# Nanobody mutations against probable cold shock protein A

Target, probable cold shock protein A: MPQGTVKWFNEEKGFGFITPDDGGKDLFVHFSAITGSTGFRTLQENQRVQFEVQASDRGPQAASVSVI

Starting nanobody, numbered sequentially: QVQLQESGGGLVQAGGSLRLSCTTSGFTREVFSDSWFRQAPGEEREFVGAINAAGDITNYADSVEGRFTISRDNAKNTFYLQMNSLKTEDTAVYYCARLVPSPDYQTPDSIEPVWGQGTQVTVSS

Folding the sequences together gives this model.
């Protein structure tokens, strides 16, 4: 599975960006894509994550994002 | 001419329940999330909770977790805040908000929620 590092995440807006390890462009992540959490769905700057890439009309976005 | 309209606010005794509605109109784009915020006099706006477009994933602030529930009815273009076990500290103006994506993800800092006008909730002891 692709891996990367959280660039930033805004809890009030519920979205942020992941920098992929493969050197691609930063990847949009919505709070609803975060998995493996039992509480508030959020990410922190510099967290390591694994994810899937999902196509969308606005470009690719992260899916099934979990902290590793 | 996108609009959000809150309704259902009012005066309620502590321990009581109240349901707020947010009716949406004029939106033609995919929705990221629908959310509720609140603001007490002299305080900054506080996040209450959010629900995704499909209606199956929610986030709640710790202060309301277990007491408040967000739901949506896409057929009616409406989402709701069910408030149970109300406390006097829940007294605030409640705002609904909708987050829609920009045409692409290249300008994420410009993505701002669309806000409703607010509805007063007053919880008396």
């Amino acid at each position: 599975m692709p891996q990367g590092t959280v660039k930033w995440f805004n809890e009030e807006k519920g979205f942020g960006f992941i920098t992929p390890d493969d050197g691609g462009k930063d990847l949009f992540v919505h709070f609803s894509a975060i998995t493996g959490s039992t509480g508030f769905r959020t990410l922190q700057e510099n967290q390591r994550v694994q994810f899937e890439v999902q196509a969308s009309d606005r470009g690719p976005q992260a899916a099934s994002v979990s902290v590793i | 001419q996108v609009q959000l309209q809150e309704s259902g606010g009012g005066l309620v005794q502590a321990g009581g329940s109240l349901r707020l509605s947010c009716t949406t109109s004029g939106f033609t784009r995919e929705v990221f999330s629908d959310s509720w915020f609140r603001q007490a006099p002299g305080e900054e706006r506080e996040f209450v909770g959010a629900i995704n477009a499909a209606g199956d994933i929610t986030n709640y602030a710790d202060s309301v977790e277990g007491r408040f529930t967000i739901s949506r009815d896409n057929a009616k273009n409406t989402f709701y805040l069910q408030m149970n076990s109300l406390k006097t500290e829940d007294t605030a103006v409640y705002y609904c908000a909708r987050l829609v994506p920009s045409p692409d993800y290249q300008t994420p800092d410009s993505i701002e929620p669309v806000w409703g006008q607010g509805t007063q909730v007053t919880v008396s002891s």

All structures and outcomes here were computed, and none was checked experimentally.

## Design 1: Asn59→Asp

Asn59→Asp was predicted to be unfavorable for binding. In the binder's CDR2, Asn59 had rested against target Phe31, Phe40 and Arg41 and hydrogen-bonded to the Arg41 backbone. The mutant could not be placed reliably, leaving the cause unclear, and the start remained the parent sequence.

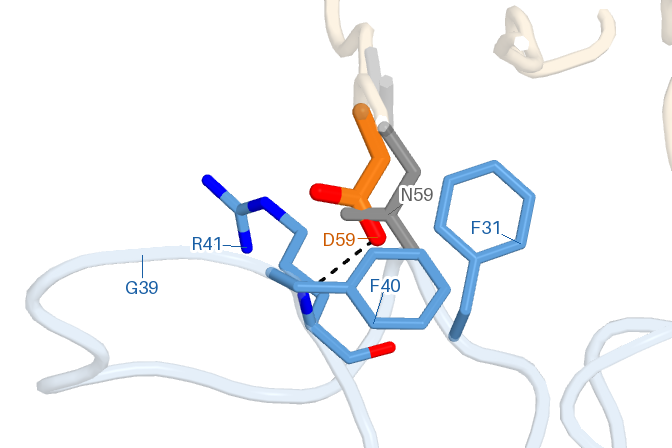
Asn59→Asp, with the old side chain gray, the new one orange, and target Phe31, Gly39, Phe40 and Arg41 blue. Each close-up shows one of several predicted models, with close polar atoms joined by dashes; the text follows the consensus of the predictions, so the two can differ.

## Design 2: Ser33→Ala

Modelling indicated impaired binding for Ser33→Ala, which was dropped. This CDR1 serine had only grazed target Lys13, His30 and Phe31. Its hydroxyl may have mattered, but the alanine variant gave no dependable structure to check.

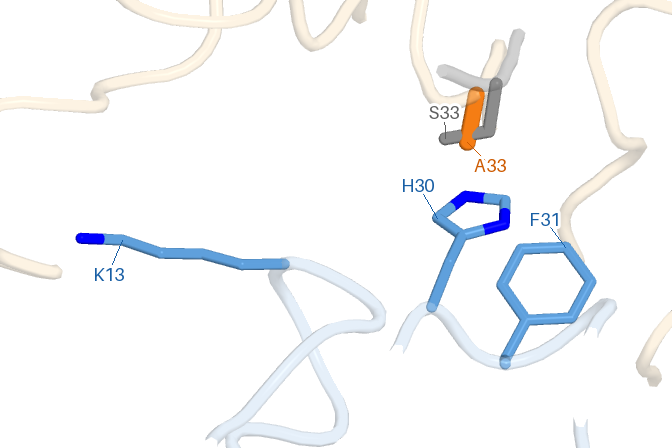
Ser33→Ala beside target Lys13, His30 and Phe31.

## Design 3: Tyr105→Ser

With Tyr105→Ser in CDR3, the binder was predicted to hold the target about as firmly. Serine gave up the ring's contacts with target Phe28, Arg58 and Gln61. Perhaps in compensation, binder Phe32 reached target Arg58 and binder Ser33 hydrogen-bonded to target His30. The parent sequence kept tyrosine.

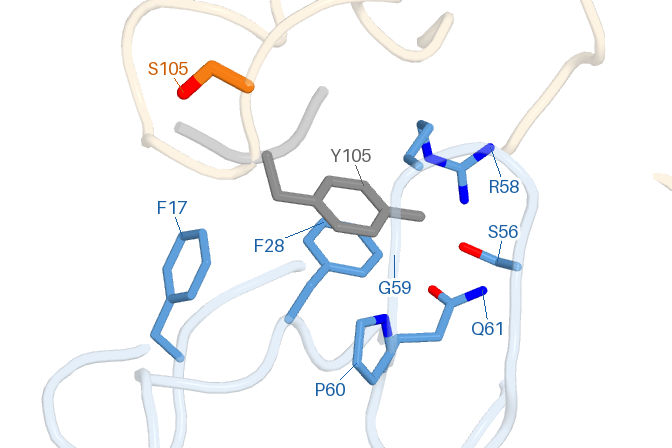
Tyr105→Ser among target residues including Phe28, Arg58 and Gln61.

## Design 4: Gln106→Tyr

Relative to the parent sequence, Gln106→Tyr strengthened the modelled association and was carried forward. The CDR3 glutamine had no lasting contact, whereas tyrosine lay against target Lys25. An aromatic ring can cover lysine's hydrocarbon stem, which may have helped. Binder Ser33 also gained a hydrogen bond to target His30, while binder Arg45 lost its salt bridge to target Glu12.

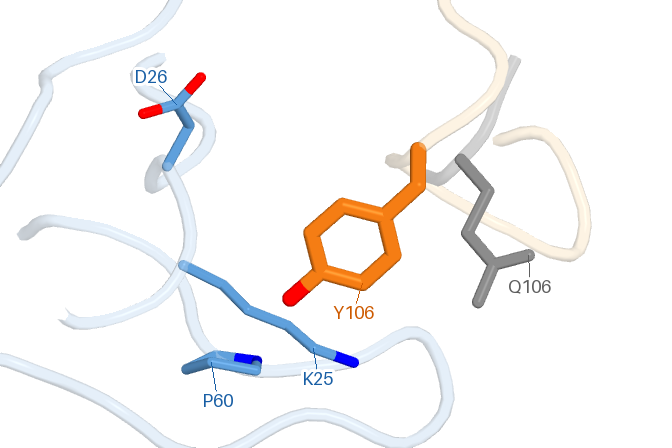
Gln106→Tyr near target Lys25, Asp26 and Pro60.

## Design 5: Ile57→Tyr

With Ile57→Tyr included, the binder was expected to fall far short of the parent sequence. The CDR2 isoleucine had fitted against target Phe31, Ser32 and Arg41. Tyrosine may have been too bulky there, although no trustworthy placement emerged to show it. Isoleucine stayed.

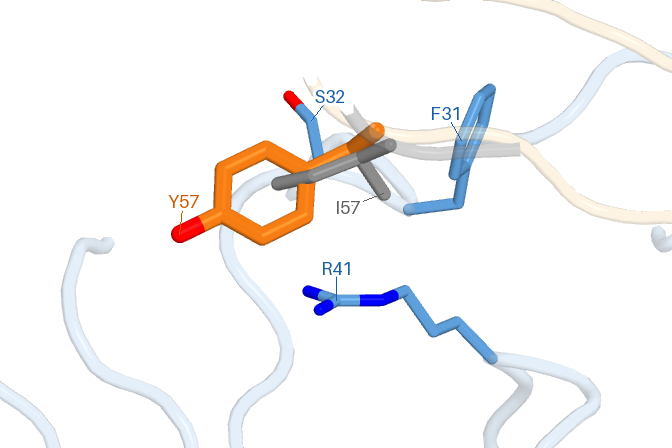
Ile57→Tyr with target Phe31, Ser32 and Arg41.

## Design 6: Pro113→Leu

Pro113→Leu in CDR3 was favorable for predicted binding and joined the parent sequence. Both residues touched target Lys13, so the contacts did not explain the gain. Leucine may have fitted the lysine's stem better or freed the backbone from proline's constraint.

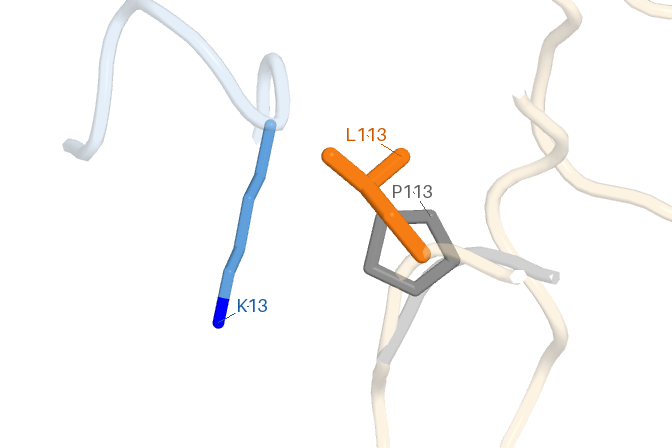
Pro113→Leu next to target Lys13.

## Design 7: Tyr106→Asp

Computed binding was essentially unaltered by Tyr106→Asp, which was not adopted. Aspartate lost the CDR3 contact with target Lys25, and binder Phe32 stopped packing against target His30. That cast doubt on the lysine contact as the sole reason for tyrosine's earlier advantage over glutamine.

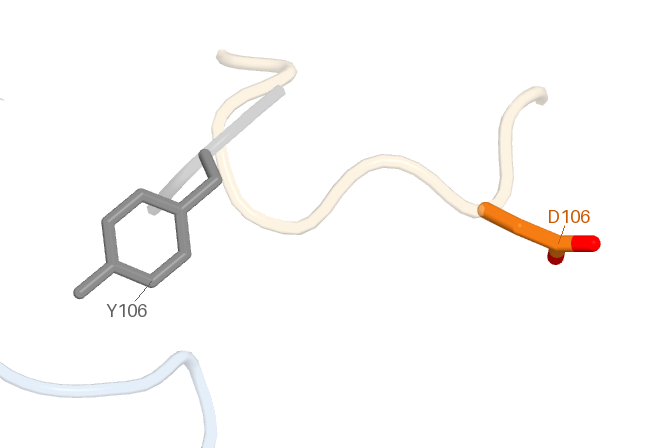
Tyr106→Asp, with the old binder overlaid on the new pose and no target residue close enough to draw.

## Design 8: Phe32→Tyr

With Phe32→Tyr in CDR1, the modelled binder held on about as firmly. Phenylalanine had contacted target Phe28, His30 and Arg58; tyrosine kept Phe28 and made a backbone hydrogen bond to His30. Binder Arg29 also came near the similarly charged target Arg58. The added hydroxyl offered no evident net benefit and was left out.

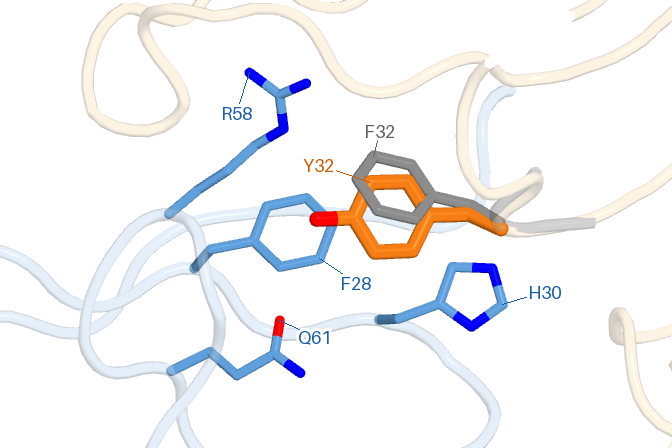
Phe32→Tyr with target Phe28, His30, Arg58 and Gln61.

## Design 9: Asn59→Asp

Relative to the parent sequence, now carrying Tyr106 and Leu113, Asn59→Asp greatly weakened the predicted association and was rejected. Aspartate retained contact with target Phe31, Phe40 and Arg41, including the backbone hydrogen bond, and binder Tyr106 even gained target Phe28, Arg58 and Gln61. These contacts did not account for the loss. One possibility was the cost of stripping water from a charged group beside aromatic rings.

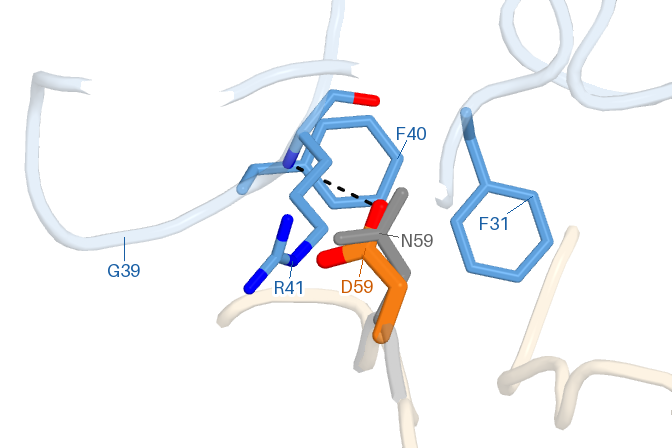
Asn59→Asp beside target Phe31, Gly39, Phe40 and Arg41.

## Design 10: Asn59→Tyr

A binder carrying Asn59→Tyr was expected to bind far more weakly than the parent sequence, which stood. No reliable arrangement emerged. Plausibly, the large ring could not fit where asparagine had nestled among target Phe31, Phe40 and Arg41 and bonded to the backbone.

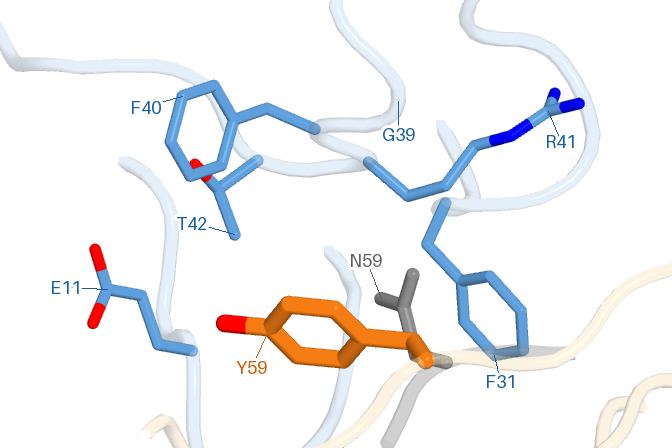
Asn59→Tyr among target residues including Phe31, Phe40 and Arg41.

## Design 11: Leu99→Glu

Leu99→Glu in CDR3 was strongly unfavorable for computed binding and was discarded. Leucine had lain against target Lys13 and Phe15; glutamate kept Phe15 and hydrogen-bonded to target His30. Meanwhile, binder Ser33 lost its bond to that histidine, and binder Leu113 lost target Lys13. The new bond probably could not repay these losses and the placement of a charge against a nonpolar ring.

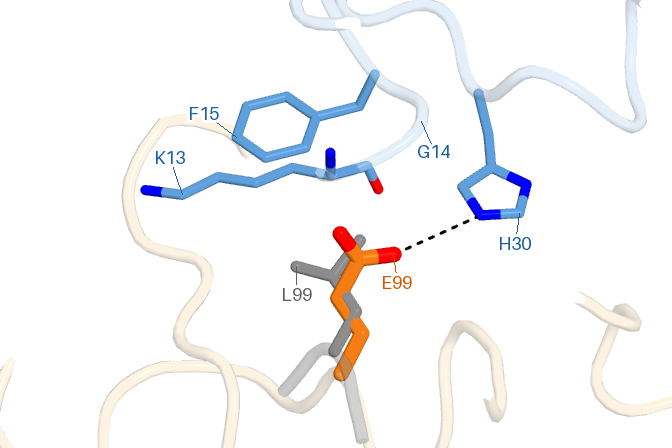
Leu99→Glu with target Lys13, Gly14, Phe15 and His30.

## Design 12: Asn59→Val

Modelling showed severely impaired binding for Asn59→Val, so asparagine remained. Valine touched target Phe31 and Arg41 but lacked the hydrogen bond, and both it and binder Phe47 were out of contact with target Phe40. These losses apparently outweighed new contacts from binder Asn52, Ser102 and Tyr106 to target Phe31, Arg58 and Phe28, respectively.

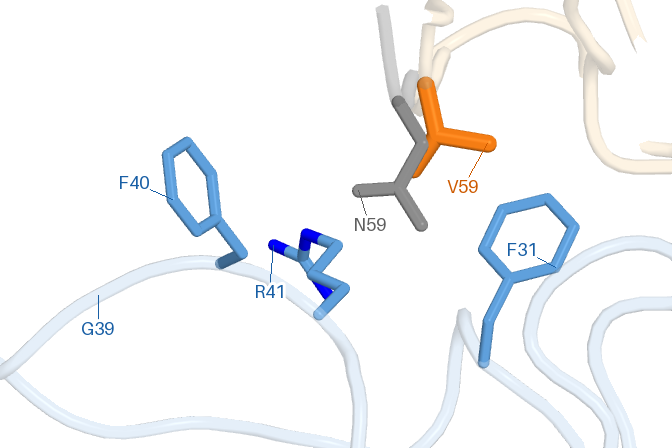
Asn59→Val near target Phe31, Gly39, Phe40 and Arg41.

## Design 13: Phe32→Leu

With Phe32→Leu, the binder was predicted to hold the target more firmly, and the mutation was kept. Like tyrosine earlier, leucine retained target Phe28 and made a backbone hydrogen bond to target His30, giving up packing against His30 and Arg58. This time, binder Tyr106 reached target Phe28 and Arg58, and the backbone of binder Ser102 bonded to that arginine. The smaller CDR1 side chain may have let CDR3 settle closer.

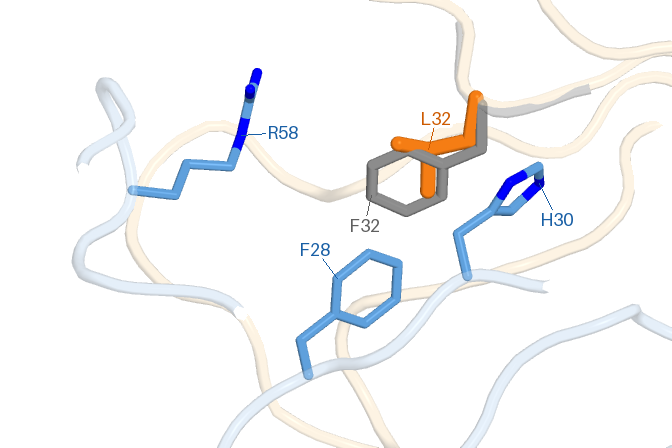
Phe32→Leu with target Phe28, His30 and Arg58.

## Design 14: Pro103→Gly

Compared with the parent sequence, Pro103→Gly strengthened the computed association and was retained. The CDR3 proline had only brushed target Arg58, whereas glycine's backbone hydrogen-bonded to it, replacing the bond from binder Ser102. Glycine's flexibility perhaps allowed a less strained fit.

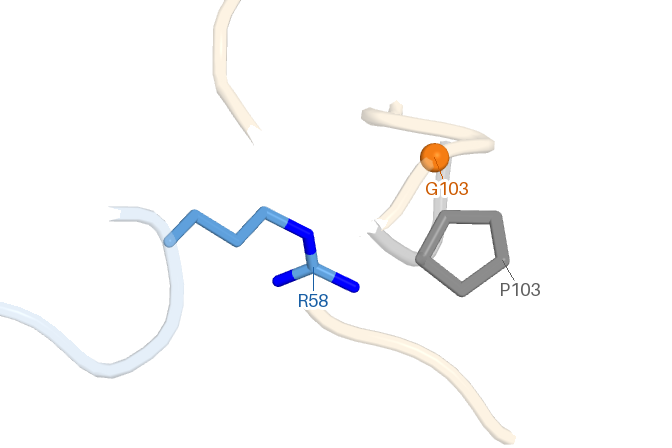
Pro103→Gly beside target Arg58.

## Design 15: Asp104→Gln

With Asp104→Gln included, predicted binding tracked the parent sequence closely. Either CDR3 residue only skimmed target Asp57 and Arg58, suggesting that the charge mattered little. Binder Tyr105 gained contact with target Arg58, but the mutation was not carried forward.

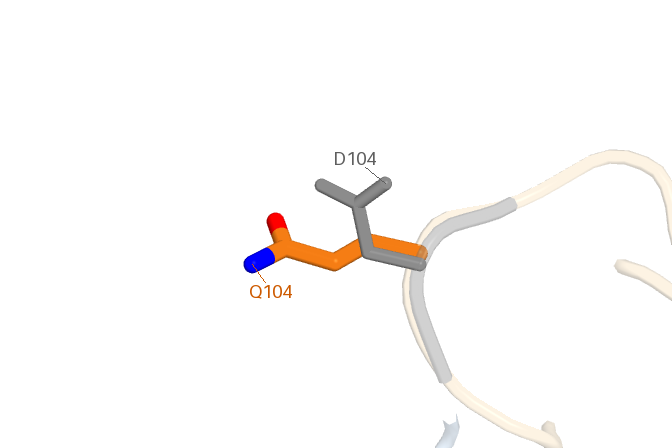
Asp104→Gln, with no target residue near enough to draw.

## Design 16: Asn59→Asp

Asn59→Asp was unfavorable for predicted binding with Leu32 and Gly103 also in the binder, and it was set aside. Aspartate matched asparagine's contacts with target Phe31, Phe40 and Arg41, hydrogen bond included. The contacts again offered no explanation, leaving the charge as a likely cause.

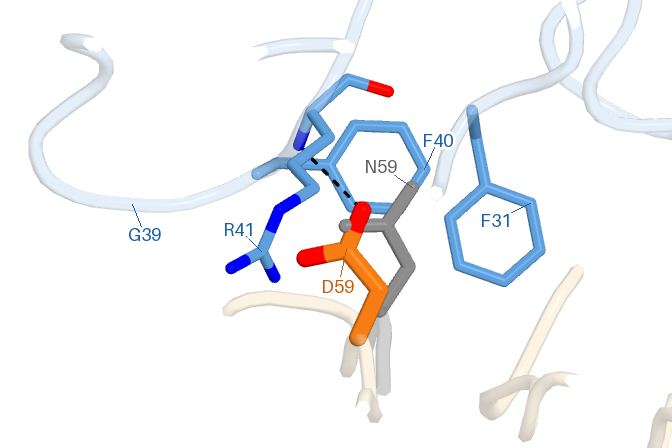
Asn59→Asp with target Phe31, Gly39, Phe40 and Arg41.

## What the predictions favored

The best design combined Gln106→Tyr, Pro113→Leu, Phe32→Leu and Pro103→Gly. It was predicted to bind far better than the start, and its interface was modelled with confidence.

Final sequence: QVQLQESGGGLVQAGGSLRLSCTTSGFTREVLSDSWFRQAPGEEREFVGAINAAGDITNYADSVEGRFTISRDNAKNTFYLQMNSLKTEDTAVYYCARLVPSGDYYTPDSIELVWGQGTQVTVSS

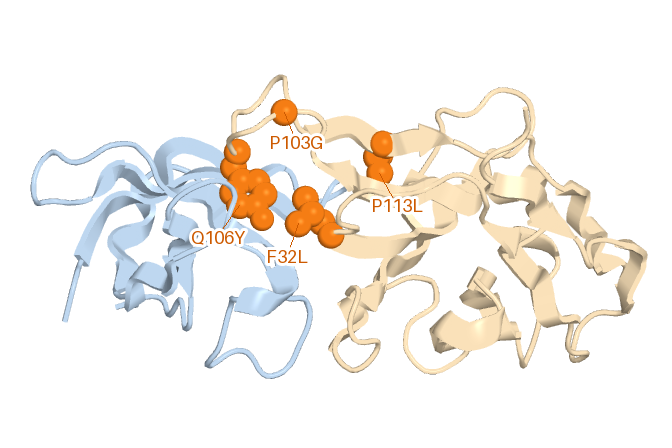
The final complex, with the target pale blue, the binder pale orange, and side chains differing from the start as orange spheres.

The predictions favored nonpolar cover for the target's exposed aromatic residues. In the final model, binder Leu99 and Ile111 covered target Phe15, while binder Leu32, Tyr106 and Ile111 met target Phe28. Binder Pro108 lay on target Trp8 and Phe17, binder Ile57 on target Phe31, and binder Phe47 on target Phe40.

Polar contacts accompanied this packing. Binder Asn59 bonded to the backbone of target Arg41, and its compact, neutral amide outperformed every replacement tried. Binder Ser33 bonded to target His30, while target Arg58 engaged binder Glu30 through a salt bridge and binder Gly103 and Tyr106 through their backbones.

Overall, the models preferred a binder with leucine at 32, 99 and 113, isoleucine at 57, serine at 33, asparagine at 59 and flexible glycine at 103. Positions 104 to 106 tolerated polar replacements in the backgrounds tested. The changes to avoid were negative charge at 59 or 99, a bulky ring at 57 or 59, and loss of the hydrogen-bonding side chain at 33 or 59.